Target, an anti-sigma factor antagonist from Heliorestis: MMNLQLEKVGQTLIVRYEGEIDMSVSNSIKEAIEREMEKERAKNLLFNLSKVDFIDSSGLGMLLGRYKYVVNVGGKITLTGANEVVDRLLDMSGLYGLMKHYRKEKLALRALEGDGVL

Starting design, a 65-residue minibinder: ETIEELEKKAKKLQKKIKKIINSKDDSPEEEEEYAKLMKELEKVEKKLEKAQKKKKKGSDDDDDQ

This is the structural model for those sequences.
Amino acid sequence: MMNLQLEKVGQTLIVRYEGEIDMSVSNSIKEAIEREMEKERAKNLLFNLSKVDFIDSSGLGMLLGRYKYVVNVGGKITLTGANEVVDRLLDMSGLYGLMKHYRKEKLALRALEGDGVL
Amino acid sequence: ETIEELEKKAKKLQKKIKKIINSKDDSPEEEEEYAKLMKELEKVEKKLEKAQKKKKKGSDDDDDQ
Repeated sequence: MMNLQLEKVGQTLIVRYEGEIDMSVSNSIKEAIEREMEKERAKNLLFNLSKVDFIDSSGLGMLLGRYKYVVNVGGKITLTGANEVVDRLLDMSGLYGLMKHYRKEKLALRALEGDGVL
Repeated sequence: ETIEELEKKAKKLQKKIKKIINSKDDSPEEEEEYAKLMKELEKVEKKLEKAQKKKKKGSDDDDDQ
């Protein structure tokens, strides 16, 4: 998937996506994350949304599903880089109660690798 | 629909959404229901935004009831 980049750092899988997250890609993103987390034995997820223009209800559902998956394996999930539109959708969706958002990827990563891993 | 009615709808949808978020159920059915409720909430929030802008614009010729 050309718009999707996955990178493991410590116990965290960093997910970077470019474009719109909607029903056409949500299942593919989910499956790629699950495969890579199992392959790399990652526990945490970090979604970098800095190149995400928009996320619809299907994409929000996918994020909730990734949260529940990560909690079941004892990990944490953080977000970074949401633009104004995505920020409002994440806030309205209730997901900010589950996943902290950080302005920069380094801060979001530190929260995962410093808090729950060490 | 009035601002009050829209606010009540939004609160009801937000309560349902919160129940799903806090549920241990991770089934595809729960995920689809969450997506459906979010789509409805987005529609309600857009209507609320329009109603609030129309009220602030001061194009109201009627007295308050």

The site is mostly helical. The target's Leu60, Leu64, Leu89, Met92, Leu95 and Leu98 supply nonpolar surface, Gly61, Gly65 and the loop residue Gly94 leave room for a close approach, and Ser57, Ser93 and Lys68 offer polar groups.

The binder's second helix lies across this site, touching it with Glu31, Tyr34, Ala35, Met38, Leu41, Glu42 and Glu45. From the first helix, Ile21 rests against the target's Gly94 and Leu98. The backbone of binder residues Ile20, Ser23 and Asp25, at the end of that helix and in the following loop, hydrogen bonds to the target's Lys68, with the binder's Asp26 alongside.

Every structure here, and every gain, loss or tie, is computed rather than measured. Each variant is made from the best design so far and compared with it, and all replacements are in the binder.

## Variant 1: Met38Pro and Glu49Lys

Together, Met38Pro and Glu49Lys are predicted to weaken binding greatly. Met38, in the second helix, originally lies against the target's Leu60, Met92 and Ser93, while Glu49, farther along, has no lasting partner. The variant cannot be placed reliably on the target. Proline has neither methionine's reach nor the backbone NH that a helix uses, which makes it the likelier cause, though the pair is not separated.

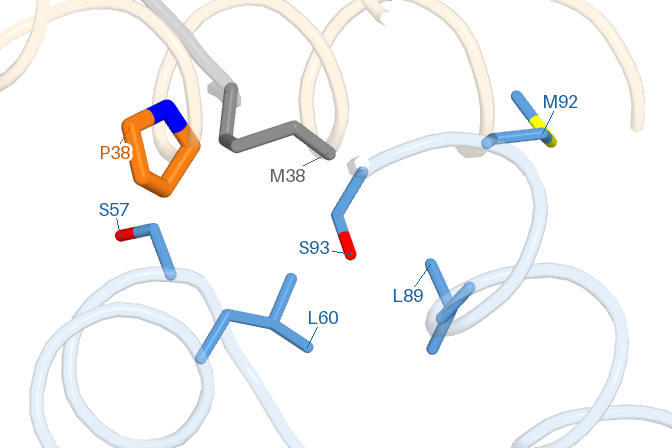
Met38Pro near the target's Leu60, Met92 and Ser93, with the old side chain in gray, the new one in orange and target residues in blue. Only one of the repeated predictions is pictured each time, with dashes for its possible hydrogen bonds; the text counts only contacts that most of the models share.

## Variant 2: Met38Leu

Met38Leu scores about level with the best design so far. Leucine meets the same target residues as methionine: Leu60, Met92 and Ser93. The binder's Lys39 gains contact with the target's Ser57, while Ala35 loses its backbone hydrogen bond to that serine and Glu45 leaves the target's Met92. A nonpolar side chain of similar size appears to serve equally well, but with no gain, Met38 stays.

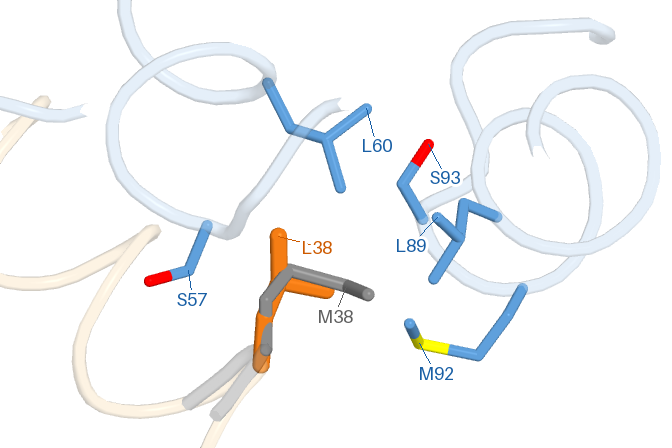
Met38Leu with the target's Ser57, Leu60, Met92 and Ser93.

## Variant 3: Ile17His and Ala35Thr

For Ile17His with Ala35Thr, the predicted effect is strongly negative. Ile17, in the first helix, only grazes the target's Ser93, whereas Ala35 sits against the target's Ser57 and hydrogen bonds to it through the backbone. No dependable complex emerges afterward. Threonine's branched side chain may crowd this close approach, or the more polar histidine may disturb the binder's own packing.

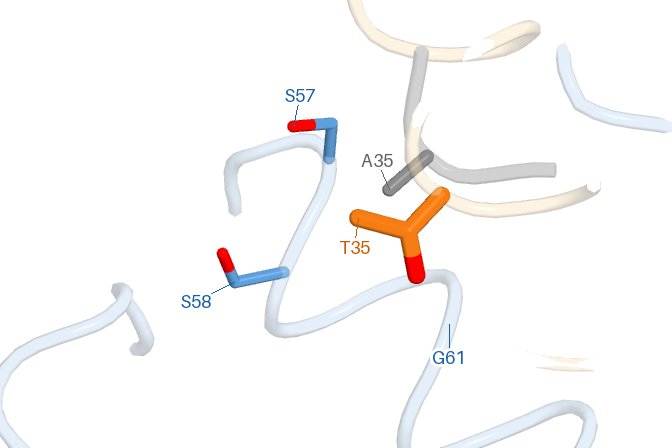
Ala35Thr beside the target's Ser57, Ser58 and Gly61.

## Variant 4: Ala35Pro

Ala35Pro scores far below the best design so far. Proline still touches the target's Ser57, but the backbone hydrogen bond disappears, as does the contact between the binder's Glu31 and the target's Gly61. Proline cannot donate a backbone hydrogen bond and tends to bend a helix, so it probably unsettles the preceding turn as well as its own position.

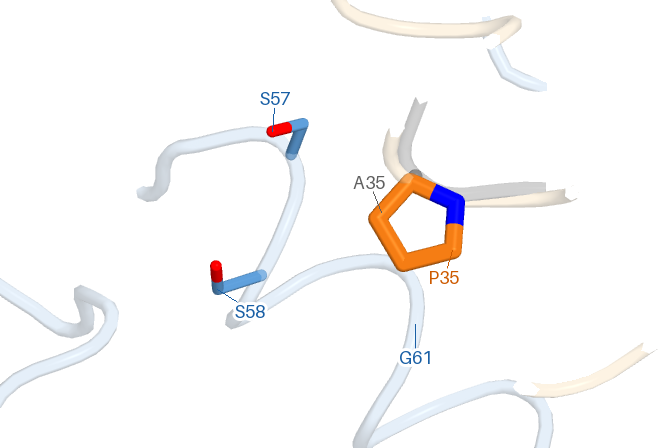
Ala35Pro beside the target's Ser57, Ser58 and Gly61.

## Variant 5: Glu31Ser and Glu49Thr

Combining Glu31Ser with Glu49Thr is predicted to weaken binding sharply. The short serine loses the contact that Glu31 makes with the target's Gly61, Thr49 finds a hydrogen bond to the target's Arg88, and the binder settles in a different position.

The binder's Gln14 now hydrogen bonds to the backbone of the target's Asp91, while Pro28 and the backbone of Ile21 engage the target's Lys68. In exchange, Ile20 and Ser23 give up their bonds to that lysine, and Ile21 leaves the target's Gly94. New hydrogen bonds, it seems, need not make up for the arrangement they displace.

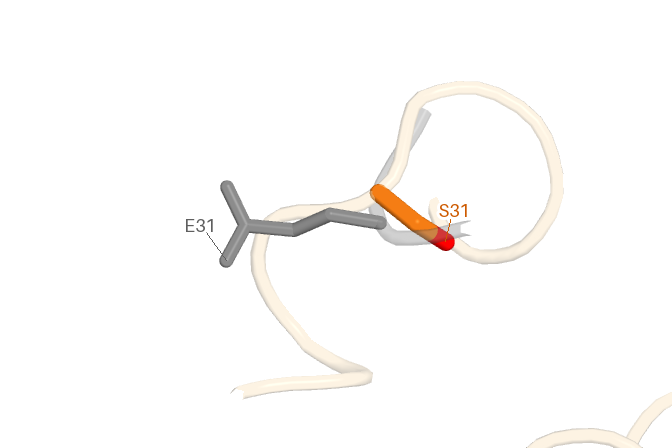
Glu31Ser, with the old binder laid onto the new pose and no target residue near enough to draw.

## Variant 6: Tyr34Ile and Leu41Lys

The pair Tyr34Ile and Leu41Lys scores far below the best design so far. Tyr34 originally covers the target's Leu60, Gly61 and Leu64 and hydrogen bonds to the backbone of Ser93, while Leu41 leans on the target's Met92. The variant has no trustworthy bound arrangement. Isoleucine lacks tyrosine's flat ring and hydroxyl, and lysine brings a charge to a nonpolar contact, so either could be responsible.

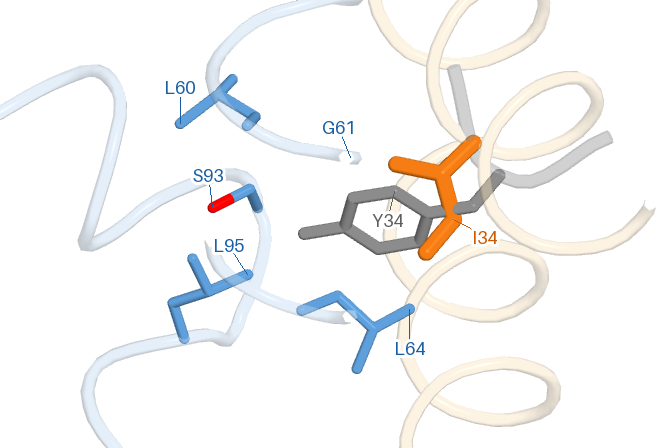
Tyr34Ile among the target's Leu60, Gly61, Leu64 and Ser93.

## Variant 7: Lys39Tyr

With Lys39Tyr, predicted binding is essentially unchanged. Lysine and tyrosine alike only brush the target's Ser57. This second-helix position probably points too far from the site for an aromatic ring to find useful surface, and Lys39 is retained.

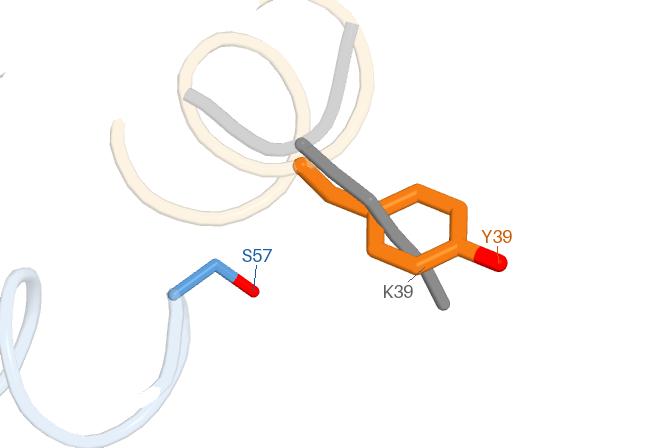
Lys39Tyr near the target's Ser57.

## Variant 8: Leu41Met

The predicted effect of Leu41Met is large and negative. Methionine does not hold leucine's contact with the target's Met92, and the binder's Ala35 loses its backbone hydrogen bond to the target's Ser57. Both side chains are nonpolar, so leucine's compact, branched shape may be what counts. A swap between these residues that is neutral at position 38 is costly, in the reverse direction, one helical turn away.

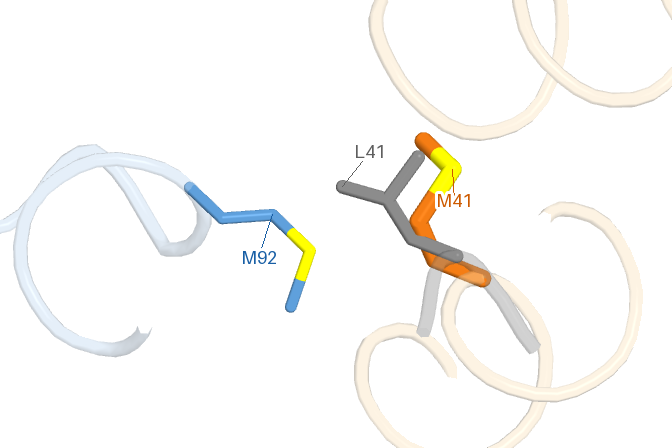
Leu41Met beside the target's Met92.

## Variant 9: Ile21Arg and Glu45Trp

Ile21Arg plus Glu45Trp is predicted to weaken binding severely. Beforehand, Ile21 rests against the target's Gly94 and Leu98, and Glu45 against the target's Met92. Afterward, the binder's placement is too uncertain to assign contacts. Arginine may be a poor match for the nonpolar patch and tryptophan may be too bulky, but their effects cannot be told apart.

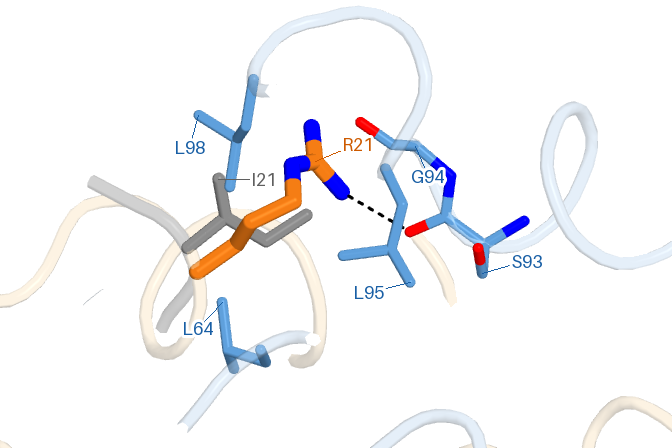
Ile21Arg near the target's Leu64, Gly94 and Leu98.

## Variant 10: Asp25Asn and Ala35Gly

Asp25Asn with Ala35Gly scores below the best design so far. In the loop, Asn25 keeps the backbone hydrogen bond to the target's Lys68, although the negative charge is gone. Gly35 loses alanine's hydrogen bond to the target's Ser57 and retains only a glancing contact. Glycine has no methyl group and makes a helix more flexible, which plausibly explains the decline, though Asn25 may contribute.

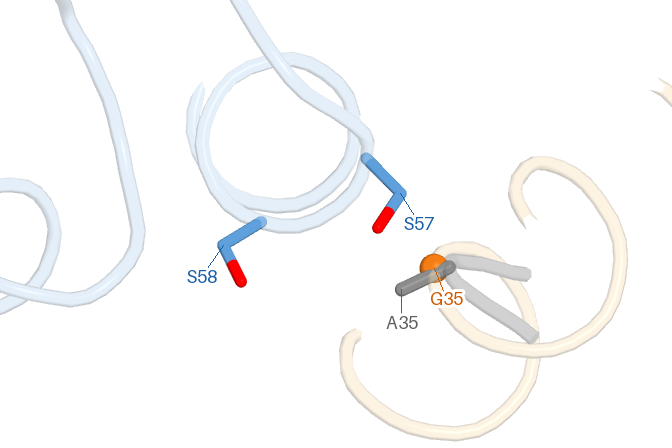
Ala35Gly beside the target's Ser57 and Ser58.

## Variant 11: Leu41Asn

Leu41Asn is predicted to weaken binding. Asparagine, shorter and polar, fails to maintain leucine's contact with the target's Met92. The penalty is smaller than with methionine, so polarity alone cannot explain the results here. Both suggest that leucine's particular fit matters.

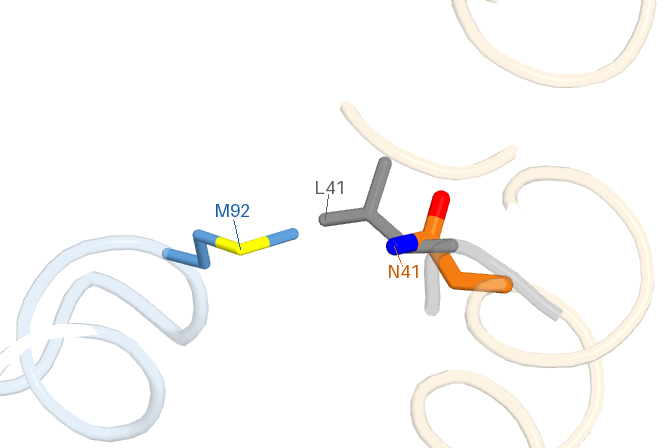
Leu41Asn beside the target's Met92.

## Variant 12: Glu31Lys and Glu49Gln

Glu31Lys and Glu49Gln together have a strongly negative predicted effect. Lys31 loses the contact with the target's Gly61, position 49 remains without a steady partner, and the binder's Ala35 no longer hydrogen bonds to the target's Ser57. Lysine is long enough to replace glutamate, so charge may matter as well as reach. However, this variant, like the one with Ser31, also removes Glu49.

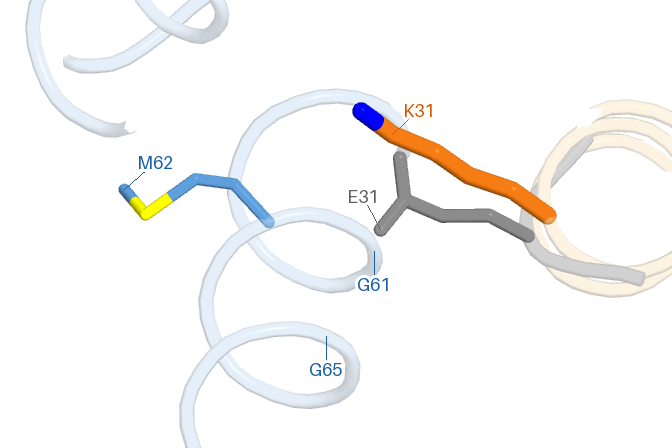
Glu31Lys near the target's Gly61, Met62 and Gly65.

## Variant 13: Glu45Val and Lys55Leu

Glu45Val paired with Lys55Leu falls far below the best design so far. Glu45 originally touches the target's Met92, while Lys55, late in the same helix, makes no persistent contact. The variant yields no reliable complex. Valine is shorter than glutamate and less suited to a helix, which may contribute, but the contacts do not account for so large a loss.

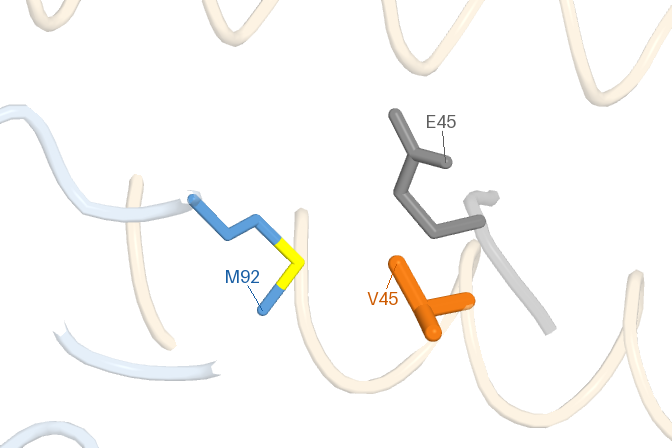
Glu45Val beside the target's Met92.

## Variant 14: Met38Gln

Met38Gln is predicted to weaken binding substantially. Glutamine stays against the target's Ser93 and adds a hydrogen bond to its backbone, but gives up Leu60 and Met92. The binder's Leu41 and Glu45 also lose hold of the target's Met92. Since leucine is tolerated here and glutamine is close to methionine in size, the position appears to need nonpolar character more than an extra hydrogen bond.

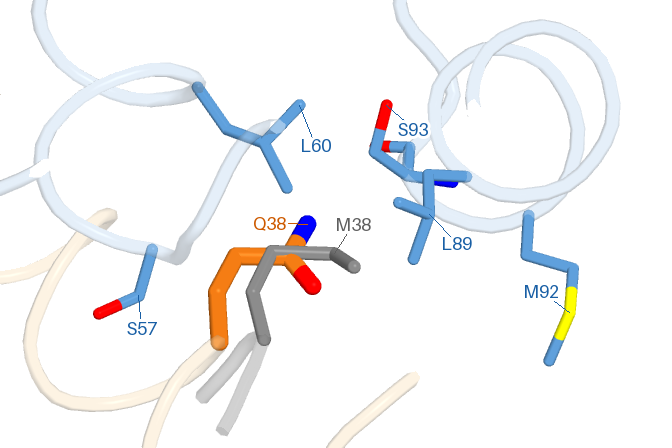
Met38Gln with the target's Leu60, Met92 and Ser93.

## Variant 15: Ser23Thr and Glu49Ser

For Ser23Thr with Glu49Ser, the predicted effect is heavily negative. The backbone hydrogen bond from position 23 to the target's Lys68 gives way to a faint contact, and Ser49, like Glu49, has no regular partner. Threonine's extra methyl group may alter the loop's shape. Still, every variant that replaces Glu49 has fared poorly, always alongside another replacement, so an indirect role for that glutamate remains possible.

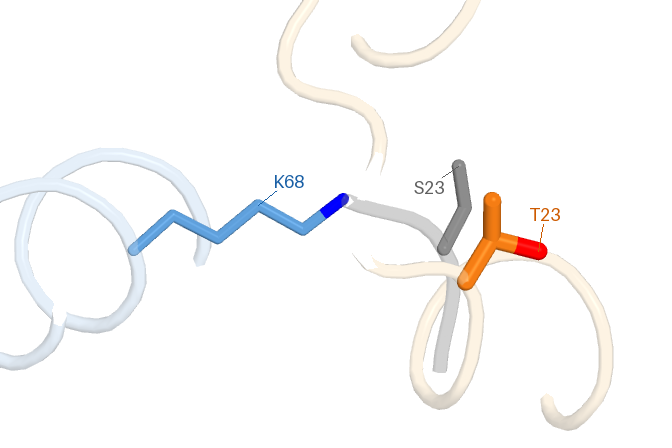
Ser23Thr beside the target's Lys68.

## Variant 16: Asp26Asn

Asp26Asn is predicted to strengthen binding. This loop residue still lies against the target's Lys68 and now also hydrogen bonds to the backbone of the target's Gly65. Asparagine has nearly the shape of aspartate, but its amide can donate a hydrogen bond to a backbone carbonyl, which a charged carboxylate cannot. That probably outweighs any attraction to the lysine that is lost. Asn26 is carried forward in the new best design so far.

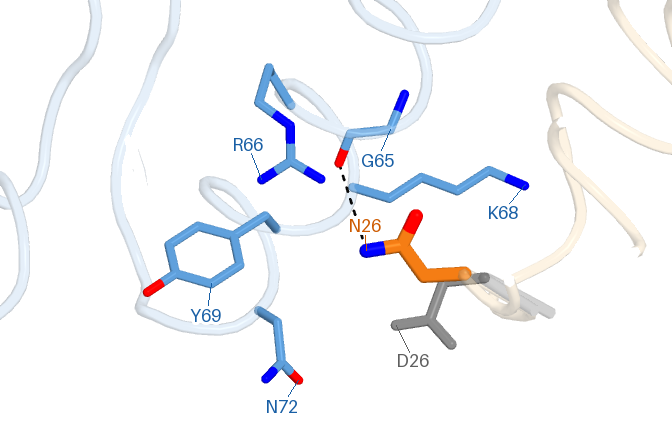
Asp26Asn near the target's Gly65, Lys68 and Tyr69.

## Variant 17: Ala35Ser and Glu42Ile

Adding Ala35Ser and Glu42Ile gives a variant that scores above the Asn26 design. Ser35 keeps the backbone hydrogen bond to the target's Ser57, and its side chain now bonds to that residue's backbone. Glu42 touches the target's Leu89 and Met92 in the Asn26 design, whereas Ile42 touches only Leu89.

Elsewhere, the binder's Ile21 loses a contact with the target's Leu64, and Asn26 loses its bond to the target's Gly65, so that bond is not a fixed feature. A small hydroxyl plausibly suits the tight space at position 35, and isoleucine is a natural neighbor for leucine, but neither can be credited alone. Both replacements are carried forward.

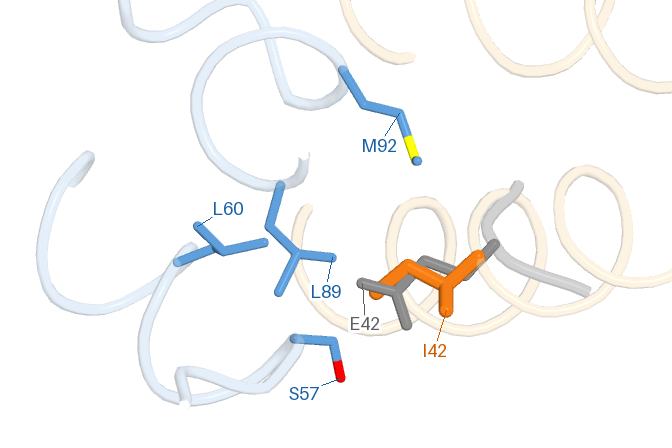
Glu42Ile near the target's Leu60, Leu89 and Met92.

## Variant 18: Ile20Glu and Tyr34Val

Ile20Glu combined with Tyr34Val is predicted to weaken binding greatly. Ile20 had offered its backbone to the target's Lys68, and Tyr34 had spanned the target's Leu60, Gly61 and Leu64 while bonding to the backbone of Ser93. No credible bound structure remains. Valine, like isoleucine earlier, lacks the ring and hydroxyl, which points to tyrosine's importance, although glutamate could also destabilize the end of the first helix.

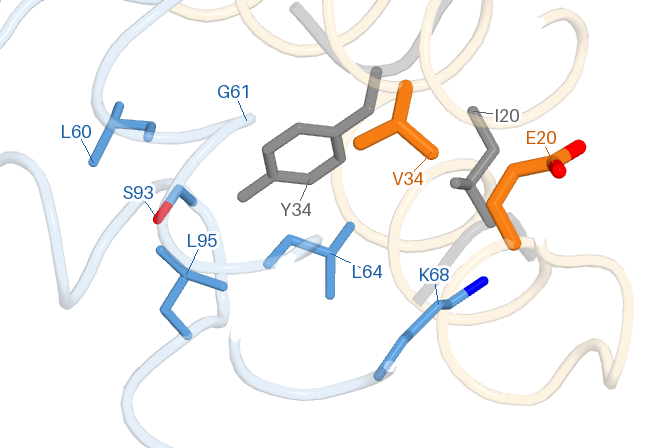
Tyr34Val and Ile20Glu with the target's Leu60, Gly61, Leu64, Lys68 and Ser93.

## The resulting design

The best design overall is variant 17, which carries Asp26Asn, Ala35Ser and Glu42Ile. It scores above the starting design, and its interface is modelled with confidence.

Final sequence: ETIEELEKKAKKLQKKIKKIINSKDNSPEEEEEYSKLMKELIKVEKKLEKAQKKKKKGSDDDDDQ

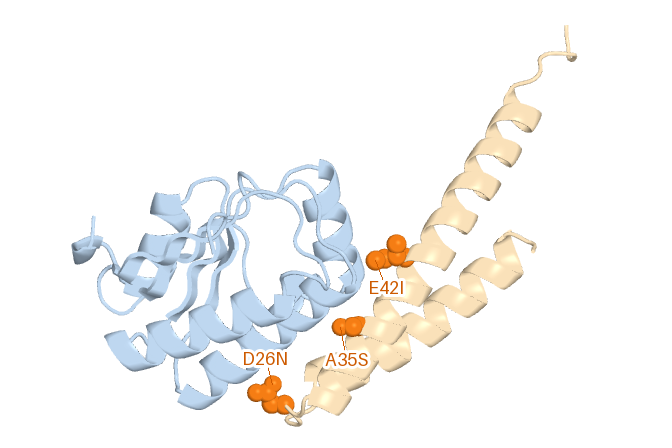
The whole final complex, with the target in pale blue, the binder in pale orange and the side chains that differ from the start as orange spheres.

## What this target wants from a binder

The predictions favor a helix that presents well-fitted nonpolar side chains around the target's Met92: methionine or leucine at binder position 38, and leucine at 41. They also favor keeping Tyr34 over the target's Leu60, Gly61 and Leu64, Ile21 against its Gly94 and Leu98, and the binder's glutamates at 31, 45 and perhaps 49, though the evidence for all of these comes from paired replacements.

Near the target's Lys68, the preferred arrangement preserves the backbone hydrogen bonds from binder positions 20, 23 and 25 and places a neutral asparagine at 26. Facing the target's Ser57, position 35 does best with a small side chain, alanine or serine, and Ser35 is favored together with Ile42 against the target's Leu89.

The predictions argue against proline in the contact helix, glutamine at 38, and methionine or asparagine at 41, and less directly against glycine or threonine at 35. They give little reason to add bulk at the peripheral position 39, or to trade nonpolar packing for a new hydrogen bond.